# Binder design against a phage tail assembly protein

Target, the phage tail assembly protein from Neisseriales bacterium: MKFKLSKAIKIDNKSITEINVNFENLTTVDYEQAESEFKLTNQRLSTGMVESETTFIKSILVKAIDLPISAIDQLSINDFACLKVRAQNFLLDGIRASLEGLEKPV

Starting binder: SPEARREAERLMDKYGVTDPRIREAMKEVAEELPGMFIFQLILLYVVAAIYKGLSADEVIRRARERARKAKEGGAGAPSEAIKEVLEFIKQ

The predicted pose of the binder on its target:
Amino acid sequence: MKFKLSKAIKIDNKSITEINVNFENLTTVDYEQAESEFKLTNQRLSTGMVESETTFIKSILVKAIDLPISAIDQLSINDFACLKVRAQNFLLDGIRASLEGLEKPV
Amino acid sequence: SPEARREAERLMDKYGVTDPRIREAMKEVAEELPGMFIFQLILLYVVAAIYKGLSADEVIRRARERARKAKEGGAGAPSEAIKEVLEFIKQ
């Protein structure tokens, strides 16, 4: 999926106005790596729930965009908010799909 | 907050949660949580419990327990909630 940035970011002295976001390429291994990196870099009791959701979502975005965290940190507040919502919805939709395997109408 | 309760109602309509006792308990849970992402993770756990045939009393008890854990879990709470719901679905 192509995502147009409201504010350009710089990577290797190049100005970038559009990024590719590939949630569909994420694997269970990518999720486990994001969780492990999050746990290693954070104290569990040091941040509020809002910050923990943001930090975990950044780890997911790093893998979905294939860009370094330093590039993610250049995103405008609005661009990050849009990408955060998309990442959250991708994760929720995956869990919902797993639930459909349990549904047994009788 | 009234906004959290209304959003919880919308989400429960979306996921097909109809039992009035479960709906009221989940609206209370939504008011206690700092964000709707963690609320939705707990709600999906609740949906799984309903599909597995747990009683309304047991569903509510588990929902409140998950809400308490989420409030206490800090930075790790969303990843733990994801693991819990996925493991529960598999059981």

All structures and effects below were computed, and none was confirmed by experiment.

## Round 1: Leu44→Trp + Ile82→Val

Predicted binding after these swaps fell far below that of the template, the best design so far. In binder helix 3, Leu44 had rested against target Ile95, Arg96 and Leu99; in helix 5, Ile82 had met target Tyr31, Phe56 and Ile95. No reliable complex emerged, so crowding by tryptophan and underfilling by valine remained guesses.

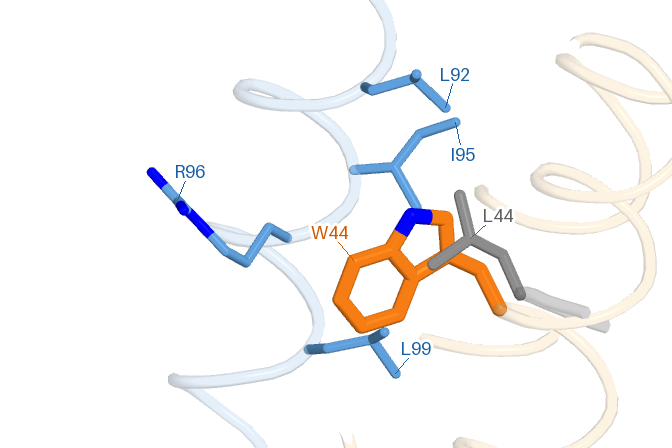
Leu44→Trp near target Leu92, Ile95, Arg96 and Leu99, with the old side chain gray, the new one orange and target residues blue. Throughout, dashed lines are the polar contacts of just the one model drawn; a bond that most other predictions lack is treated as absent in the text.

## Round 2: Leu44→Glu + Tyr51→His

This variant was expected to bind more weakly than the template. Glu44 formed a salt bridge with target Arg96 but lost target Leu99. His51, also in helix 3, traded target Leu102 for a hydrogen bond to target Glu103. The polar gains apparently did not repay the lost hydrophobic packing.

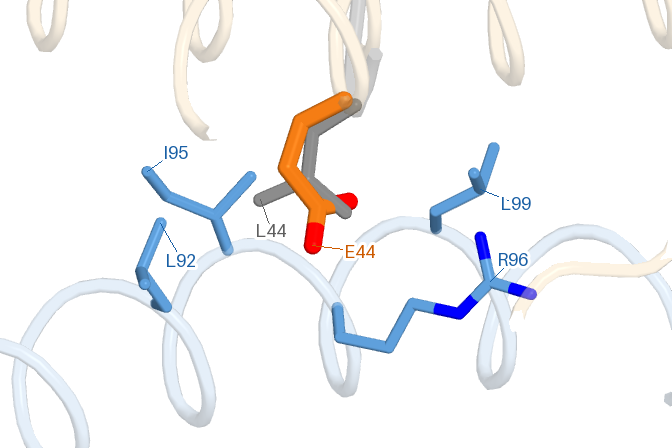
Leu44→Glu near target Ile95, Arg96 and Leu99.

## Round 3: Leu44→Glu + Ala48→Leu + Ala70→Ser

The modelled effect on target engagement was a large reduction. Binder Ala48 had only grazed target Leu99 and Leu102, and Ala70, in helix 4, target Met49. The variant could not be placed dependably, leaving the cause unresolved.

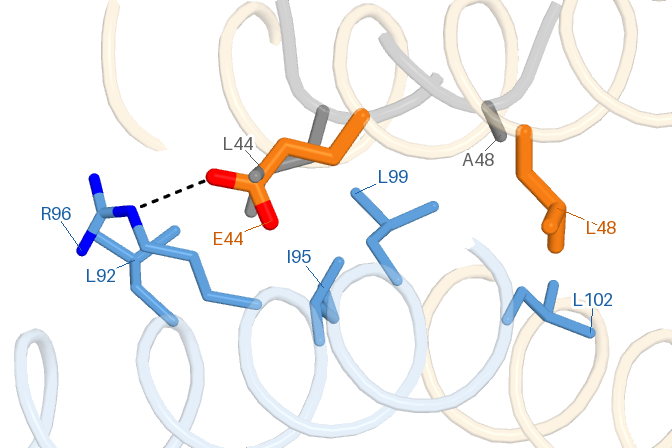
Leu44→Glu + Ala48→Leu near target Ile95, Arg96, Leu99 and Leu102.

## Round 4: Tyr15→Arg + Phe37→Leu + Leu41→Thr

These swaps were notable for sharply impairing predicted binding. Tyr15, in binder helix 1, had leaned on target Arg96. In helix 3, Phe37 had covered target Glu53, Gln88 and Leu92, with Leu41 sharing the last. No convincing arrangement appeared; charge repulsion and reduced hydrophobic surface were both plausible causes.

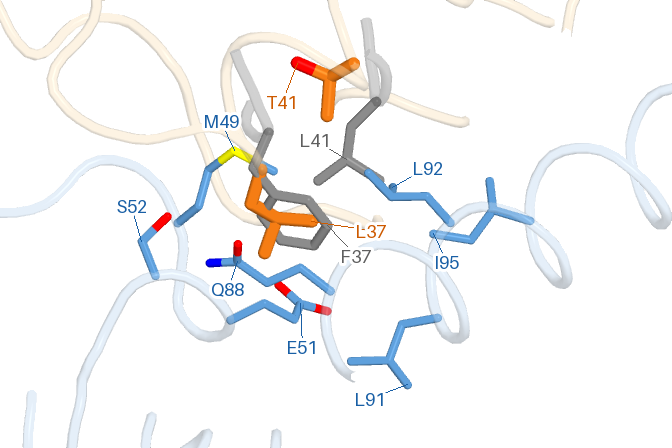
Phe37→Leu + Leu41→Thr near target Gln88, Leu91 and Leu92.

## Round 5: Tyr15→Phe + Ile89→Gln

This variant bound less tightly than the template in the prediction. Phe15 still lay against target Arg96. In helix 5, Gln89 kept target Leu99 and hydrogen-bonded to the backbone of target Ile95, but lost target Ser98 and Leu102. An amide probably suited this leucine-rich patch poorly.

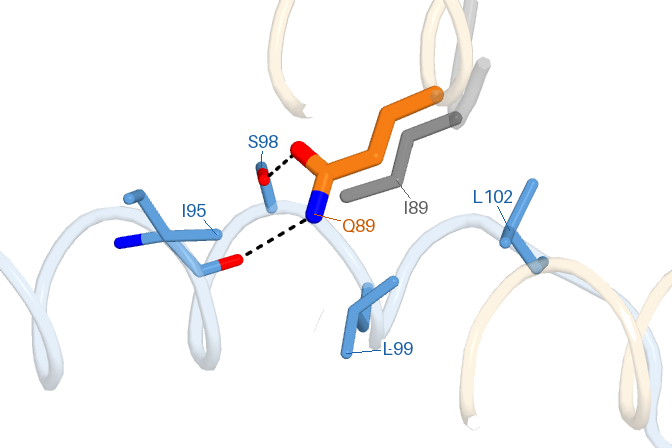
Ile89→Gln near target Ile95, Ser98, Leu99 and Leu102.

## Round 6: Gly73→Ala + Gly76→Asn + Ile82→Phe

Computed binding after these swaps improved, and the variant became the template. Phe82 kept isoleucine's partners and also reached target Leu91, plausibly filling the hydrophobic site better. Asn76, in helix 5, added a hydrogen bond to target Asn42, while Ala73, in helix 4, made no lasting contact. Binder Phe37 also gained target Phe56 and Ile57. No swap's share was isolated.

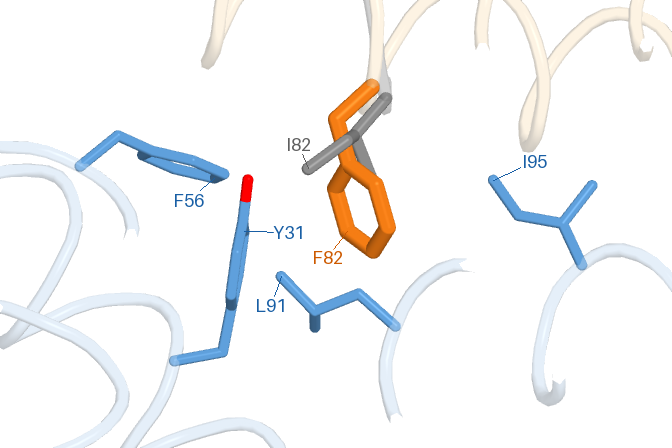
Ile82→Phe near target Tyr31, Phe56, Leu91 and Ile95.

## Round 7: Tyr15→Arg + Ala48→Asn + Lys83→Glu

This variant was expected to bind far more weakly than the template. Arg15 faced the equally positive target Arg96. In helix 5, Glu83 replaced a salt bridge to target Glu35 with another like-charge pairing. Repulsion likely outweighed the closer contact between Asn48 and target Leu99.

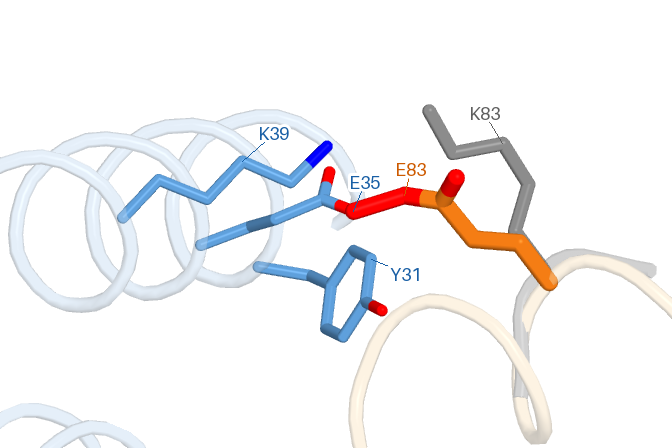
Lys83→Glu near target Tyr31, Glu35 and Lys39.

## Round 8: Ile38→Leu + Lys71→Tyr + Val85→Met

The predicted effect on engagement was a steep drop. Leu38, in helix 3, kept the backbone hydrogen bond to target Glu53 but stopped packing against it and target Met49. Tyr71, in helix 4, remained peripheral, and Met85, in helix 5, added target Leu99. Isoleucine's branching may have fitted better, though the contacts hardly explained so large a loss.

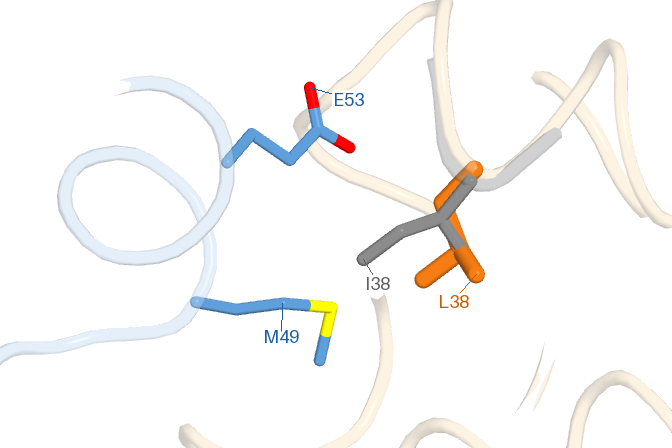
Ile38→Leu near target Met49 and Glu53.

## Round 9: Leu44→Tyr + Tyr51→Leu + Ile89→Phe

These swaps were notable for greatly weakening modelled binding. All three binder positions had lined the target helix running through Ile95, Leu99 and Leu102. The rings at 44 and 89 may have been too bulky, but no trustworthy complex was available to check.

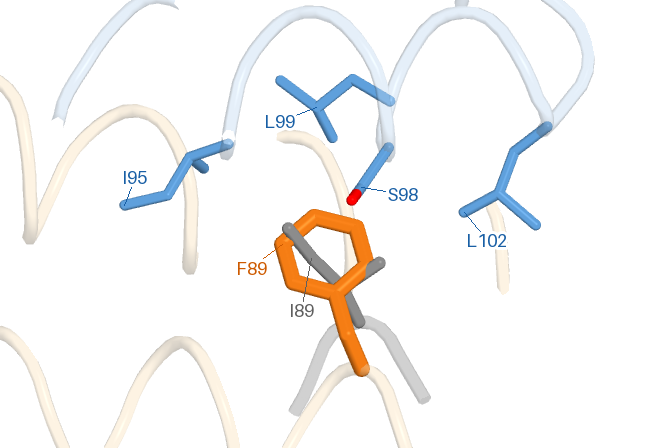
Ile89→Phe near target Ile95, Ser98, Leu99 and Leu102.

## Round 10: Gly35→Met + Met36→Pro

This variant was computed to bind more tightly than the template and replaced it. Binder Gly35, in a loop, had only brushed target Glu53; methionine spread across target Met49, Val50 and Glu53, taking over the first two from binder Pro34. Pro36 had little target contact but may have steadied the start of helix 3.

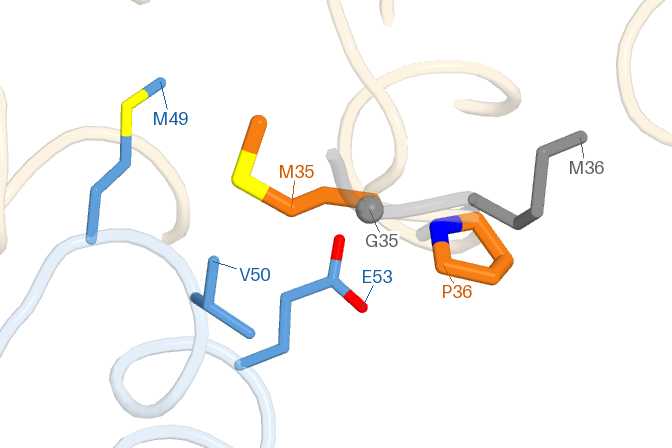
Gly35→Met + Met36→Pro near target Met49, Val50 and Glu53.

## Round 11: Met35→Leu + Pro36→Lys + Leu44→Thr

Predicted binding after these swaps was much reduced. Leu35 no longer reached target Glu53, and Lys36 formed no salt bridge with it. Thr44 exchanged target Leu92 and Arg96 for target Leu99. Shorter side chains at 35 and 44, or the missing proline, could have been responsible.

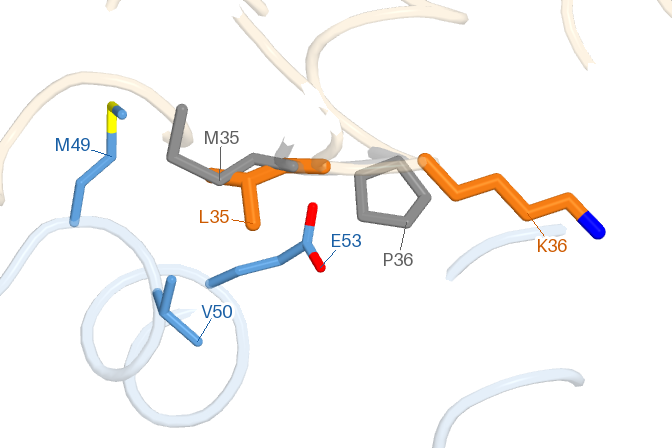
Met35→Leu + Pro36→Lys near target Met49, Val50 and Glu53.

## Round 12: Tyr15→Met + Leu44→Ile

This variant was expected to bind much more weakly than the template. Met15 still touched target Arg96, while Ile44 shifted from target Leu92 to Leu99. Binder Met35, Tyr51 and Ala75 also shed contacts. These modest changes did not clearly account for the decline.

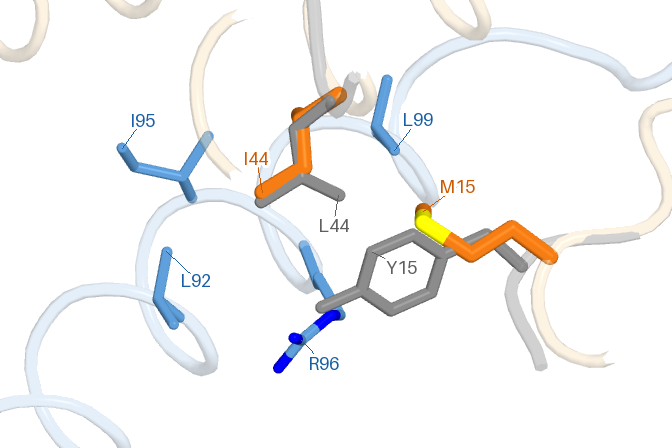
Leu44→Ile + Tyr15→Met near target Leu92, Ile95, Arg96 and Leu99.

## Round 13: Tyr15→Glu + Tyr51→Lys + Ala75→Pro

The modelled effect on engagement was an improvement, and all three swaps entered the template. Glu15 turned simple packing against target Arg96 into a salt bridge. Lys51 kept target Leu102 but released Leu99, which binder Leu44 picked up. Pro75 preserved alanine's contacts with target Asn42 and Thr47, perhaps while stiffening its loop. Credit could not be divided.

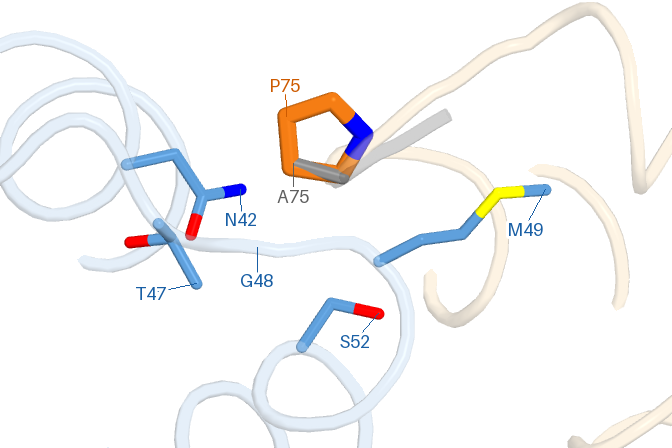
Ala75→Pro near target Asn42, Thr47 and Met49.

## Round 14: Glu15→Gln + Ala70→Met + Phe82→Met

These swaps were notable for leaving predicted binding about level, and the template stayed. Gln15 lost the salt bridge to target Arg96, and binder Lys83 lost its bridge to target Glu35, suggesting neither was indispensable. Met70 remained marginal. Met82 kept target Leu91 and Ile95 and traded Tyr31 for Phe56, so a flexible hydrophobic chain seemed acceptable there.

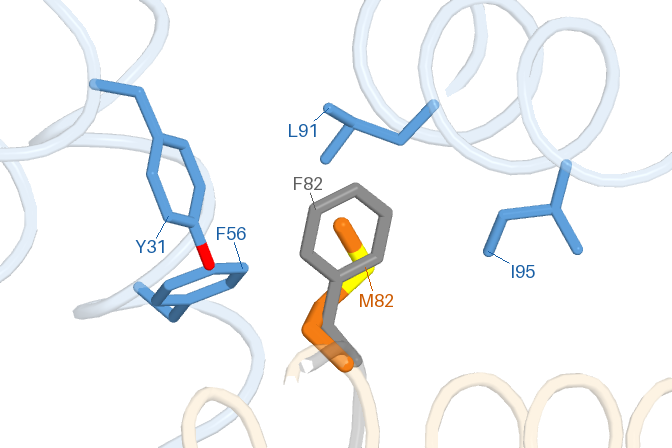
Phe82→Met near target Tyr31, Phe56, Leu91 and Ile95.

## Round 15: Glu15→His + Asn76→His + Lys83→Arg

This variant bound far less tightly than the template in the prediction. His15 offered target Arg96 only a hydrogen bond, and Arg83 kept the bridge to target Glu35. His76 lost its hydrogen bond to target Asn42, and neighbouring binder Pro75 lost its own, along with target Thr47. Disruption of this anchor was a plausible cause.

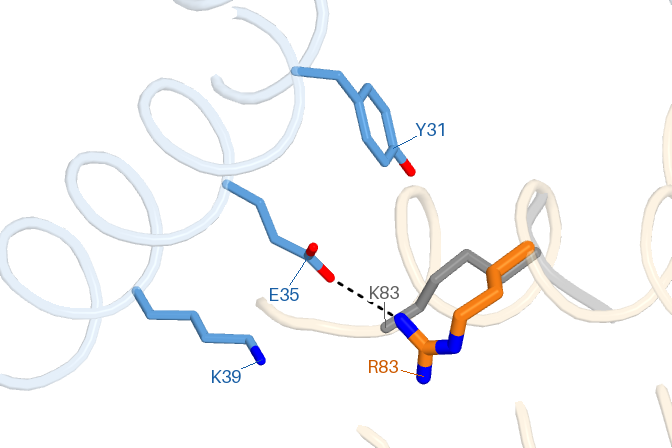
Lys83→Arg near target Tyr31, Glu35 and Lys39.

## Round 16: Phe37→Thr + Val47→Phe + Pro75→Phe

Computed binding after these swaps was greatly reduced. Binder Phe37 had spanned target Glu53, Phe56, Gln88, Leu91 and Leu92, probably too much for threonine to cover. The new rings replaced compact residues beside target Leu99 (binder position 47) and target Asn42 (position 75). With no credible complex, the causes stayed uncertain.

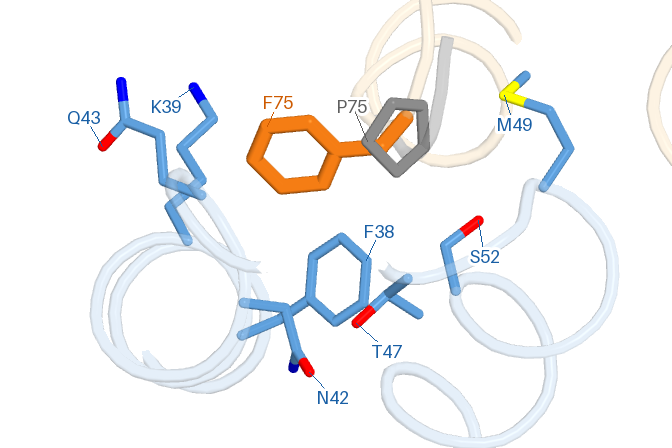
Pro75→Phe near target Phe38, Asn42 and Thr47.

## The final design and what the target wants

The round 13 template was best overall, with a confidently modelled interface and far better predicted binding than the start. It carried Tyr15→Glu + Gly35→Met + Met36→Pro + Tyr51→Lys + Gly73→Ala + Ala75→Pro + Gly76→Asn + Ile82→Phe.

Final binder: SPEARREAERLMDKEGVTDPRIREAMKEVAEELPMPFIFQLILLYVVAAIKKGLSADEVIRRARERARKAKEAGPNAPSEAFKEVLEFIKQ

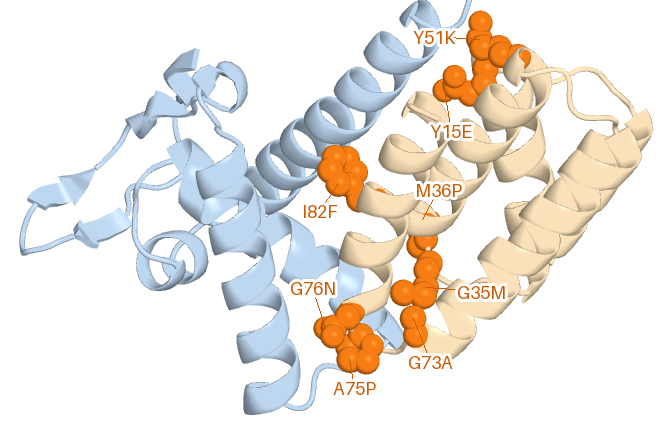
The final complex, with the target pale blue, the binder pale orange and side chains that differ from the start as orange spheres.

The predictions favored a hydrophobic face on binder helices 3 and 5: Phe37 over target Phe56, Leu91 and Leu92; Leu44, Val47 and Ile89 along the target helix from Leu92 to Leu102; and phenylalanine or methionine at 82 against target Leu91 and Ile95. At the edges, they favored binder Met35 on target Met49, Ile38 beside target Glu53, and Pro75 and Asn76 hydrogen-bonding to target Asn42. Binder Glu15 and Lys83 complemented target Arg96 and Glu35, although those salt bridges appeared dispensable.

The predictions disfavored like charges at binder positions 15 and 83, smaller side chains at 37, and every tested replacement of Leu44 or Ile89. Because swaps always came in groups, each single-position preference remained an inference.